Side-chain preferences of a nanobody designed against an Emticicia PqqD family protein

The target was a PqqD family protein from Emticicia, possibly a single domain of the full protein. The site lay mainly along its β-strands, where aliphatic and aromatic side chains sat among polar and acidic ones, and extended onto nearby loops and a helical edge.

Target sequence: MYAINENRILLTELGDEGILFDLQTNDYVSLNETLFKIMKGIEQGNNIDAIIEQLCNEFQVSEADCRADVNLALTELEAKTYIVKCVS

The binder was a 125-residue nanobody (VHH) with the starting sequence: QVQLVESGGGSVQAGGSLRLSCAASGKTSNILLMGWFRQAPGKEREGVAALLTKDLKTYYADSVKGRFTVSLDNAKNTVYLQMNSLKPEDTALYYCAALALTSDERTTDNVQLYWGQGTQVTVSA

Here is the predicted structure of the unmutated complex.
């Protein structure tokens, strides 16, 4: 389970996409539709399986491909400290 | 197409208070976020406090939580930073910033960060 690192970033939506404002670098990162939905799901407290199910349904991709893409995104977001693991 | 004008800086003794203002003009309906950033001599610029204009959600740096409050007057398109219990470590040039759309198309390709000129805050021991 992950949570947004609220000490580091702000999220705001822009259409189907989003903006991540990094309070440490004082700059923003554009989030495409897929990445923004992952981040919003985490912000809303959804588990990763629920996020994958939503994305698979919306983009009509296989569960296996979607899960691989989501896990890669989570690894990169955690490496940048934009998300953190929760104790569950 | 957004202009930002800061005011309210100055010198105070430790424990004192100051209130910074940042008035936005131009295409202010396009502003997504307004915030305060600071840079002390010999240090990198850091975010202090920010506010999302859509839902008024706020964020604060750990070093200022409980002491500083960011707020927005929508009617005046002005963001404030109330700074209480000031410490010498708060001495810095304080910048207002706004993240805003550059066109009517609401996409991440049409976003720009705008900065004010800065206002000096000096806190003496």
């Amino acid at each position: 389970m992950y949570a947004i690192n609220e000490n580091r970033i702000l999220l705001t939506e822009l259409g189907d996409e989003g903006i991540l404002f990094d309070l440490q670098t004082n700059d923003y990162v554009s989030l495409n539709e897929t990445l923004f939905k992952i981040m919003k799901g985490i912000e809303q407290g959804n588990n990763i399986d629920a996020i994958i199910e939503q994305l698979c349904n919306e983009f009509q991709v296989s569960e296996a491909d979607c899960r691989a893409d989501v896990n890669l995104a989570l690894t990169e977001l955690e490496a940048k400290t934009y998300i953190v693991k929760c104790v569950s | 197409q957004v202009q930002l004008v800061e005011s309210g800086g100055g010198s105070v003794q430790a424990g004192g208070s100051l209130r910074l203002s940042c008035a936005a003009s131009g295409k202010t309906s396009n502003i997504l976020l307004m915030g305060w950033f600071r840079q002390a001599p010999g240090k990198e610029r850091e975010g202090v406090a920010a506010l999302l204009t859509k839902d008024l959600k706020t964020y604060y740096a750990d070093s200022v939580k409980g002491r500083f409050t960011v707020s927005l007057d929508n009617a005046k398109n002005t963001v404030y930073l109330q700074m209480n219990s000031l410490k010498p470590e708060d001495t810095a040039l304080y910048y207002c910033a706004a993240l805003a759309l550059t066109s009517d198309e609401r996409t991440t390709d049409n976003v720009q960060l705008y900065w004010g000129q800065g206002t000096q805050v000096t806190v003496s021991a």

Residues are numbered sequentially along each chain, not by an antibody scheme. All structures and binding outcomes reported here were computed rather than measured.

In the starting model, the binder's three complementarity-determining regions (CDR1 to CDR3) and part of its framework covered target Leu10, Leu14, Ile19, Phe21, Leu23 and Tyr28. Each variant was made from, and compared with, the best design up to that point, termed the parent sequence.

Predicted affinity declined with L113N. In the parent, this CDR3 leucine lay against target Phe21, whereas the variant could not be placed on the target reliably. A polar amide is probably a poorer partner for the phenyl ring, and leucine was retained.

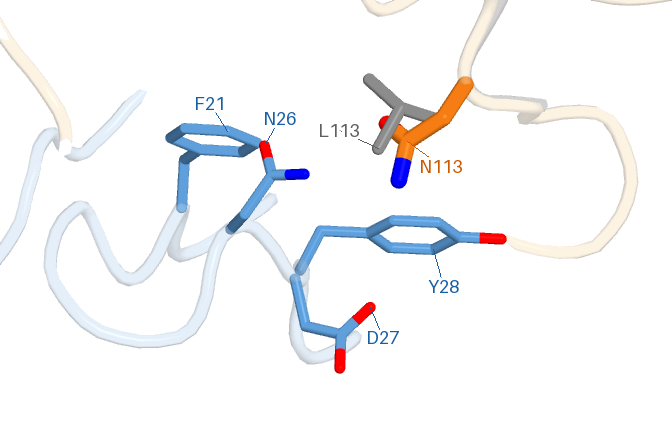
L113N beside target Phe21, Asn26 and Tyr28, with the old side chain in gray, the new one in orange and target residues in blue. Only one of the repeated predictions is pictured each time, with dashes for its possible hydrogen bonds; the text follows the consensus of the predictions, so the two can differ.

R106T, also in CDR3, was predicted to leave binding about the same. The arginine had rested on target Leu14, which the shorter threonine only grazed, and binder Gly47 lost its backbone hydrogen bond to target Asn26. Neither contact appeared essential, and the parent sequence stood.

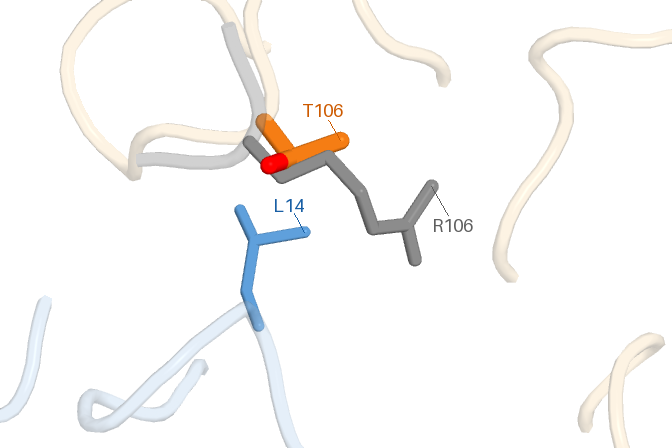
R106T beside target Leu14.

When L52H and T108V were introduced together, modelled binding was essentially unchanged. In CDR2, His52 kept the leucine's contact with target Thr12, reached target Leu10, and hydrogen-bonded to the target at Thr12 and the Leu11 backbone. In CDR3, Val108 exchanged a hydrogen bond to target Glu17 for packing against target Glu17 and Gly18. The salt bridge from binder Lys54 to target Glu13 disappeared, so gains and losses may have cancelled. Neither mutation was kept.

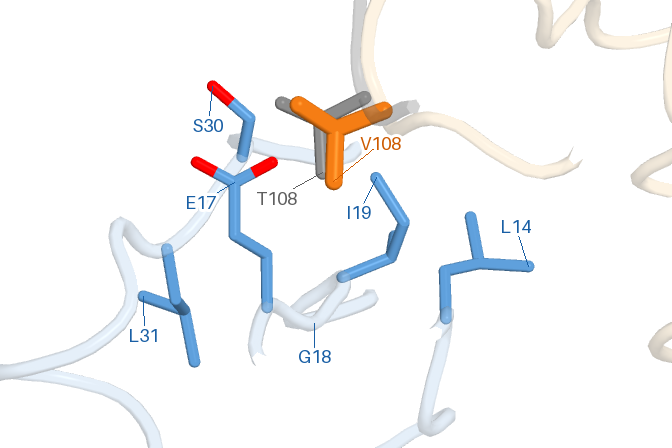
T108V among target Leu14, Glu17, Gly18, Ile19 and Ser30.

The binder with L32Y was predicted to underperform the parent sequence. Leu32 of CDR1 had contacted target Leu14, and no dependable arrangement of the complex emerged with tyrosine. The larger, more rigid side chain may have fitted poorly there, and it was not adopted.

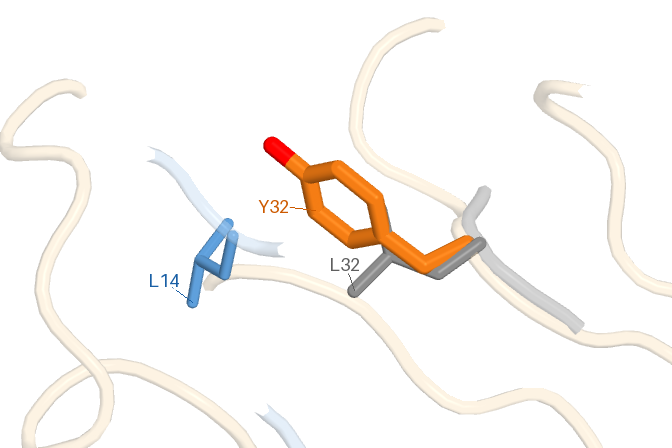
L32Y beside target Leu14.

The T107F variant was expected to be about as able to bind as its parent. Both threonine and phenylalanine at this CDR3 position merely brushed target Leu14. The added ring apparently found little surface to bury, and threonine remained.

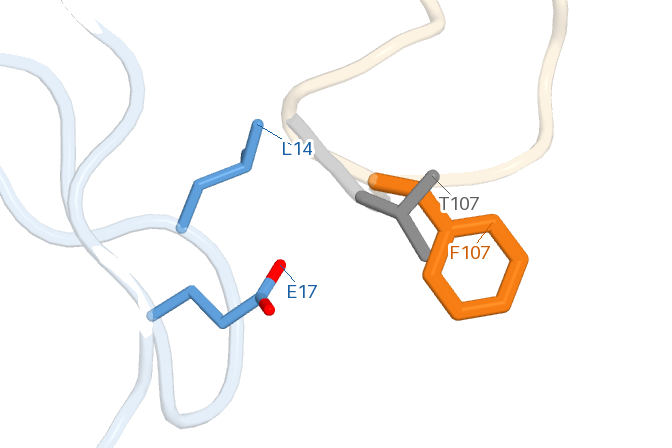
T107F near target Leu14 and Glu17.

Predicted affinity improved with L52V. The CDR2 leucine had contacted target Thr12, while valine lay against both Thr12 and Leu10 of that strand. Elsewhere, binder Leu32, Phe37 and Tyr59 gained contacts with target Thr12, Leu23 and Asn7, respectively. Binder Gly47 lost its backbone hydrogen bonds to target Leu23 and Asn26, and binder Lys57 its salt bridge to target Glu43. The compact, β-branched valine may have let the surfaces settle together well enough to outweigh these polar losses. This variant became the parent sequence.

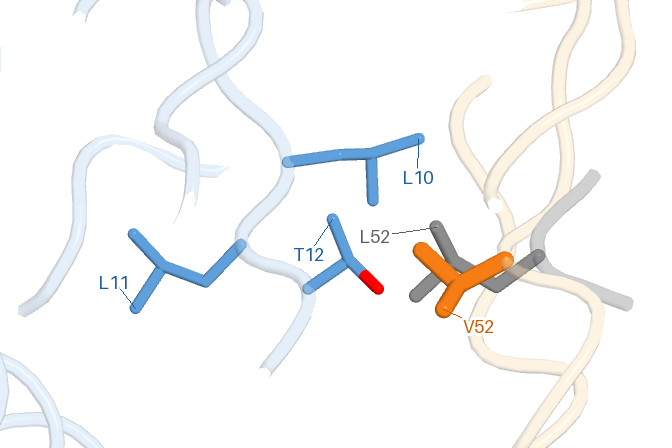
L52V beside target Leu10, Leu11 and Thr12.

L101Y was predicted to weaken binding greatly. Leu101 of CDR3 had sat against target Leu14, and the variant yielded no trustworthy bound structure. As at binder position 32, an aromatic ring seemed a poor substitute for a leucine facing this residue, and the mutation was discarded.

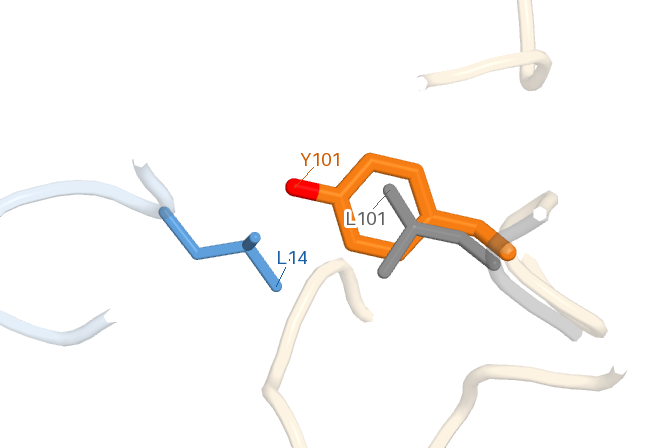
L101Y beside target Leu14.

When R106D was introduced into the parent sequence, computed binding weakened. Aspartate still contacted target Leu14, as arginine had, but among other shifts binder Thr108 lost its packing against target Leu14 and Gly18. Arginine can offer a leucine its methylene groups while holding its charge away, whereas aspartate probably brought a carboxylate close to the nonpolar surface. The parent was retained.

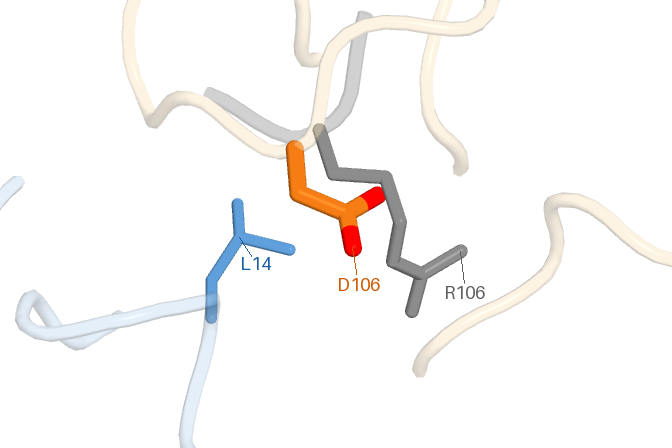
R106D beside target Leu14.

The binder with Y59T was predicted to outbind its parent. The CDR2 tyrosine had spread over target Asn7, Arg8, Leu10 and Leu23; threonine kept the leucine contacts and added a hydrogen bond to the backbone of target Glu6. Binder Ala50 gained contact with target Phe21 as binder Leu113 lost it, binder Gly47 regained its bond to target Asn26, and binder Lys54 lost its salt bridge. Threonine's methyl and hydroxyl groups plausibly suited a spot where leucines adjoin exposed loop backbone. Y59T was carried forward.

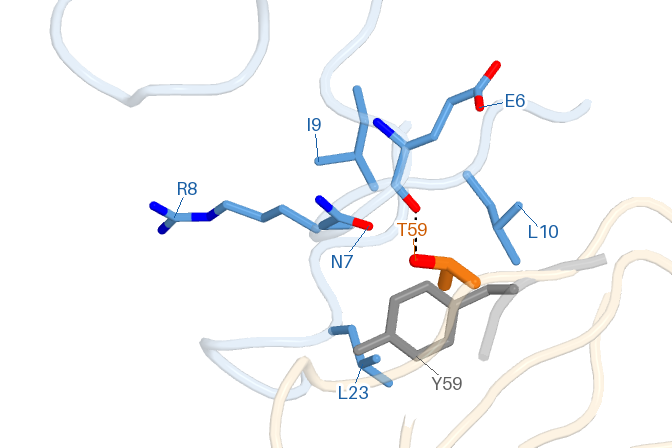
Y59T among target Glu6, Asn7, Arg8, Leu10 and Leu23.

The variant combining L33F and V52Y was expected to be far less able to bind. In the parent, Leu33 of CDR1 spanned target Leu10 and Phe21, and binder Val52 also met Leu10. Two aromatic rings may have crowded this shared surface, but the variant gave no reliable complex, and neither mutation could be blamed individually. Both were dropped.

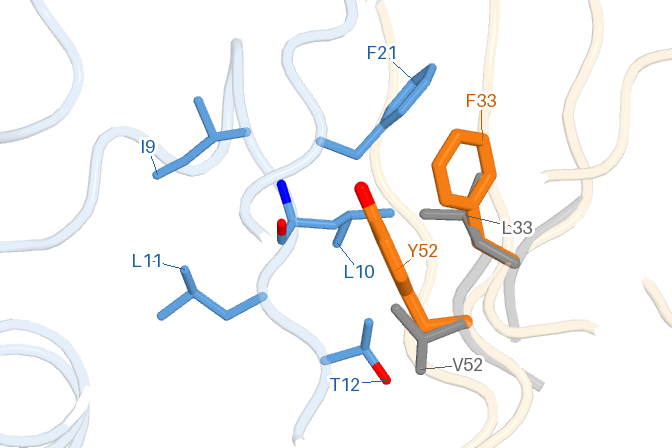
V52Y and L33F laid onto the earlier design's pose, near target Leu10, Thr12 and Phe21.

Predicted affinity fell sharply with T59Y and L101F together. The pair replaced the threonine bonded to the backbone of target Glu6 and the leucine resting on target Leu14, leaving the binder's placement uncertain. The result agreed with the earlier preference for threonine at position 59 and against a ring at 101, although their shares of the loss were unresolved. The parent sequence stood.

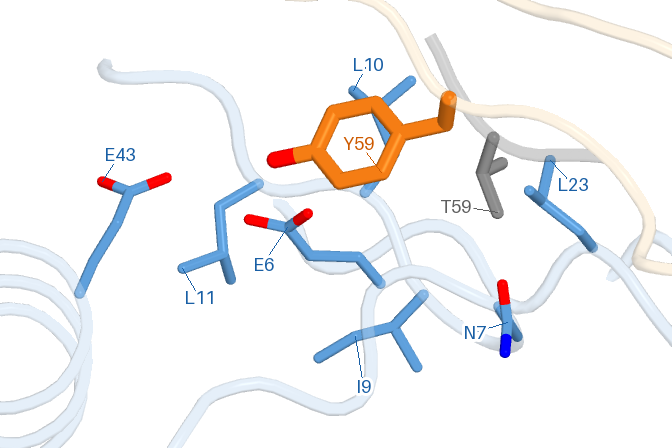
T59Y near target Glu6, Asn7, Leu10 and Leu23.

L113W was predicted to strengthen binding. In this parent the CDR3 leucine lay against target Tyr28, whereas tryptophan reached target Phe21, suggesting that the broad indole suited this aromatic part of the site. Binder Lys54 recovered its salt bridge to target Glu13. The improvement came even though target Glu43 lost a salt bridge with binder Lys57 and lay near the like charge of binder Asp55. Trp113 entered the parent sequence.

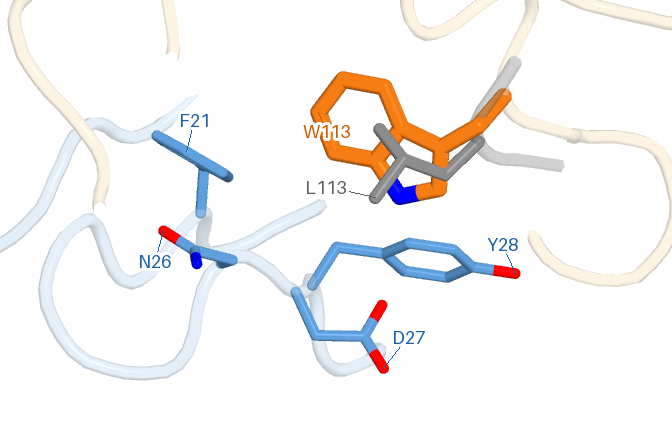
L113W beside target Phe21, Asn26 and Tyr28.

When K57E and W113K were introduced together, modelled binding weakened. Lys57 of CDR2 had lain against target Glu43, while glutamate only skimmed target Leu10. Binder Lys113 contacted target Tyr28 and hydrogen-bonded to the backbone of target Asn26, but lacked the tryptophan's contact with target Phe21. Binder Arg45 and Gly47 also lost their backbone bonds to target Asn26. These losses, or a further acid near target Glu43, could each have contributed, and neither mutation was kept.

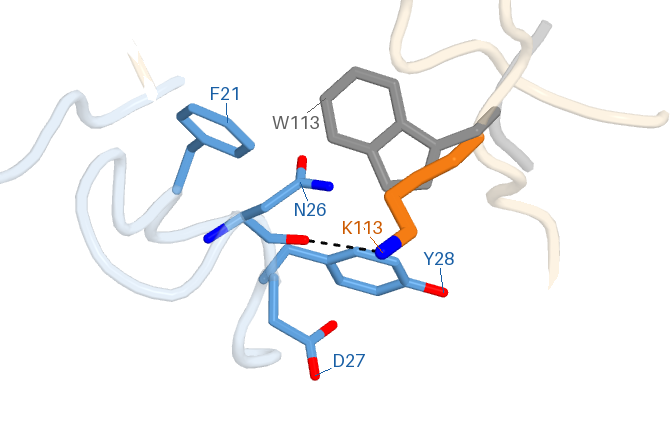
W113K beside target Phe21, Asn26 and Tyr28.

The binder with L33G was predicted to fall far short of the parent sequence and was set aside. Leucine had bridged target Leu10 and Phe21, whereas glycine made no persistent contact. Removing the side chain probably left a gap over this hydrophobic patch, for which a restored salt bridge from binder Lys57 to target Glu43 did not compensate.

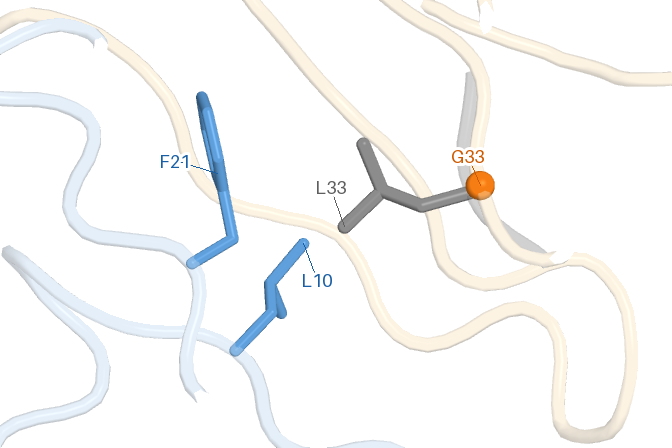
L33G beside target Leu10 and Phe21.

The L33P variant was expected to be much less able to bind. Proline preserved the contact with target Phe21 but not that with target Leu10, and binder Val52 lost touch with target Thr12. Its short ring apparently could not cover the whole patch, and may also have constrained the CDR1 backbone. Leucine stayed.

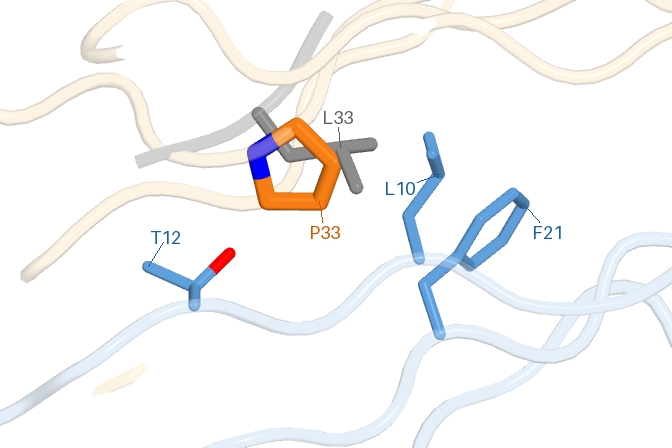
L33P near target Leu10, Thr12 and Phe21.

Predicted affinity showed no clear departure from the parent with R106L. Leucine kept the arginine's contact with target Leu14 and added one with target Gly15. Although a nonpolar side chain is a reasonable match for this surface, the extra contact seemed to add little, and the parent sequence was unchanged.

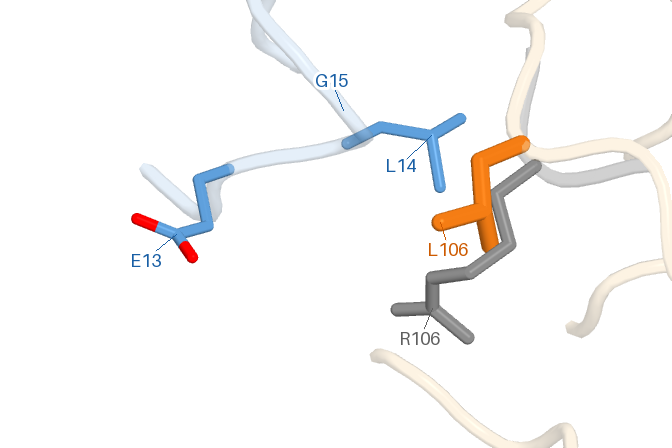
R106L beside target Glu13, Leu14 and Gly15.

L51V was predicted to leave binding much as it was. Either side chain at this CDR2 position made only glancing contact with target Leu10, which probably explains the tolerance. Binder Thr59 gained a hydrogen bond to the backbone of target Arg8, while binder Val52 lost contact with target Thr12. The mutation was not retained.

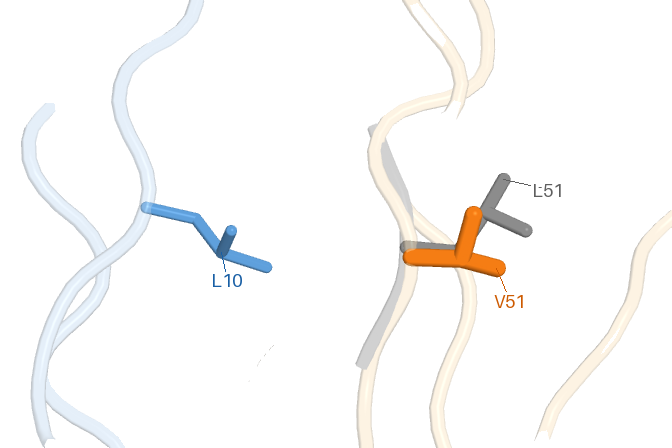
L51V near target Leu10.

When R106L and T108F were introduced together, computed binding improved. Binder Leu106 again met target Leu14 and Gly15. Binder Thr108 had contacted target Ile19 and Ser30, hydrogen-bonding to the serine; phenylalanine gave up that bond but extended the packing to target Tyr28 and Val29. Binder Val111 also gained contact with target Leu14 and a backbone hydrogen bond to target Tyr28. Because R106L alone had been neutral in the same parent, the gain probably came from the ring covering these strand residues, either by itself or in concert with Leu106. Both mutations were kept.

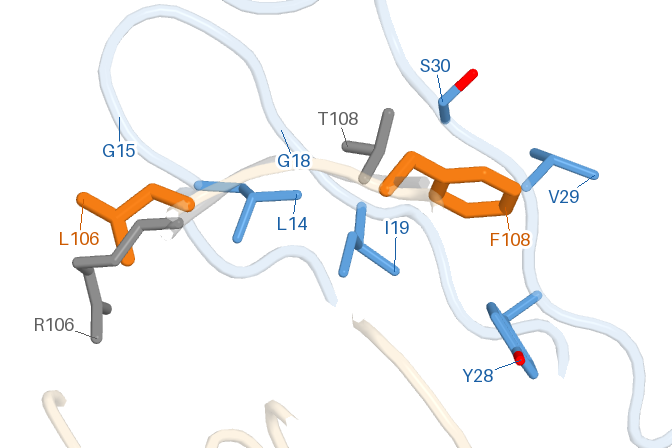
T108F and R106L among target Leu14, Gly15, Ile19, Tyr28, Val29 and Ser30.

The best design overall carried L52V, Y59T, R106L, T108F and L113W. It was predicted to bind far better than the starting nanobody, and its interface was modelled with confidence.

Final sequence: QVQLVESGGGSVQAGGSLRLSCAASGKTSNILLMGWFRQAPGKEREGVAALVTKDLKTTYADSVKGRFTVSLDNAKNTVYLQMNSLKPEDTALYYCAALALTSDELTFDNVQWYWGQGTQVTVSA

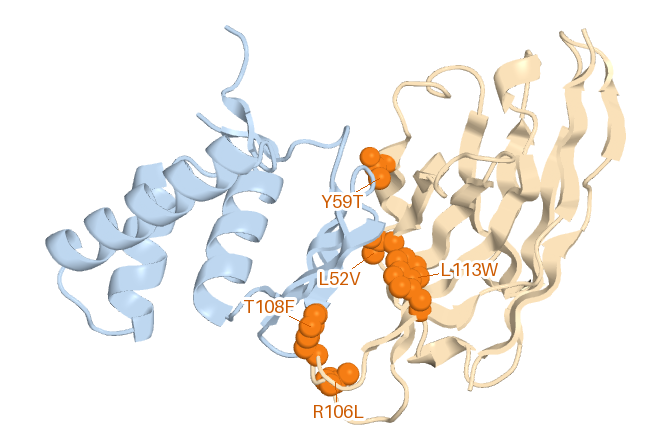
The final complex, with the target in pale blue, the binder in pale orange and side chains that differ from the start as orange spheres.

Taken together, the predictions favored close hydrophobic coverage of the target's strands, with side-chain size matched to each location. Over target Leu10 and its neighbors, they favored binder Leu33 reaching across to target Phe21, a compact valine at binder position 52, and a threonine at 59 able to bond to loop backbone. Large aromatic residues were favored over target Ile19, Phe21 and Tyr28, namely tryptophan at binder position 113 and, alongside Leu106, phenylalanine at 108. Near target Leu14, leucine was preferred to tyrosine at binder positions 32 and 101. The binder's framework supported the interface through Phe37, Arg45, Gly47 and Lys65, which were never varied, while positions 51 and 107 were indifferent to the mutations tried.

The predictions disfavored glycine or proline at binder position 33, aromatic rings at 32 or 101 or at 33 and 52 together, aspartate at 106, and asparagine, and possibly lysine, at 113. Individual salt bridges and hydrogen bonds were lost even in improved variants, so nonpolar fit appeared the better guide to predicted binding against this target.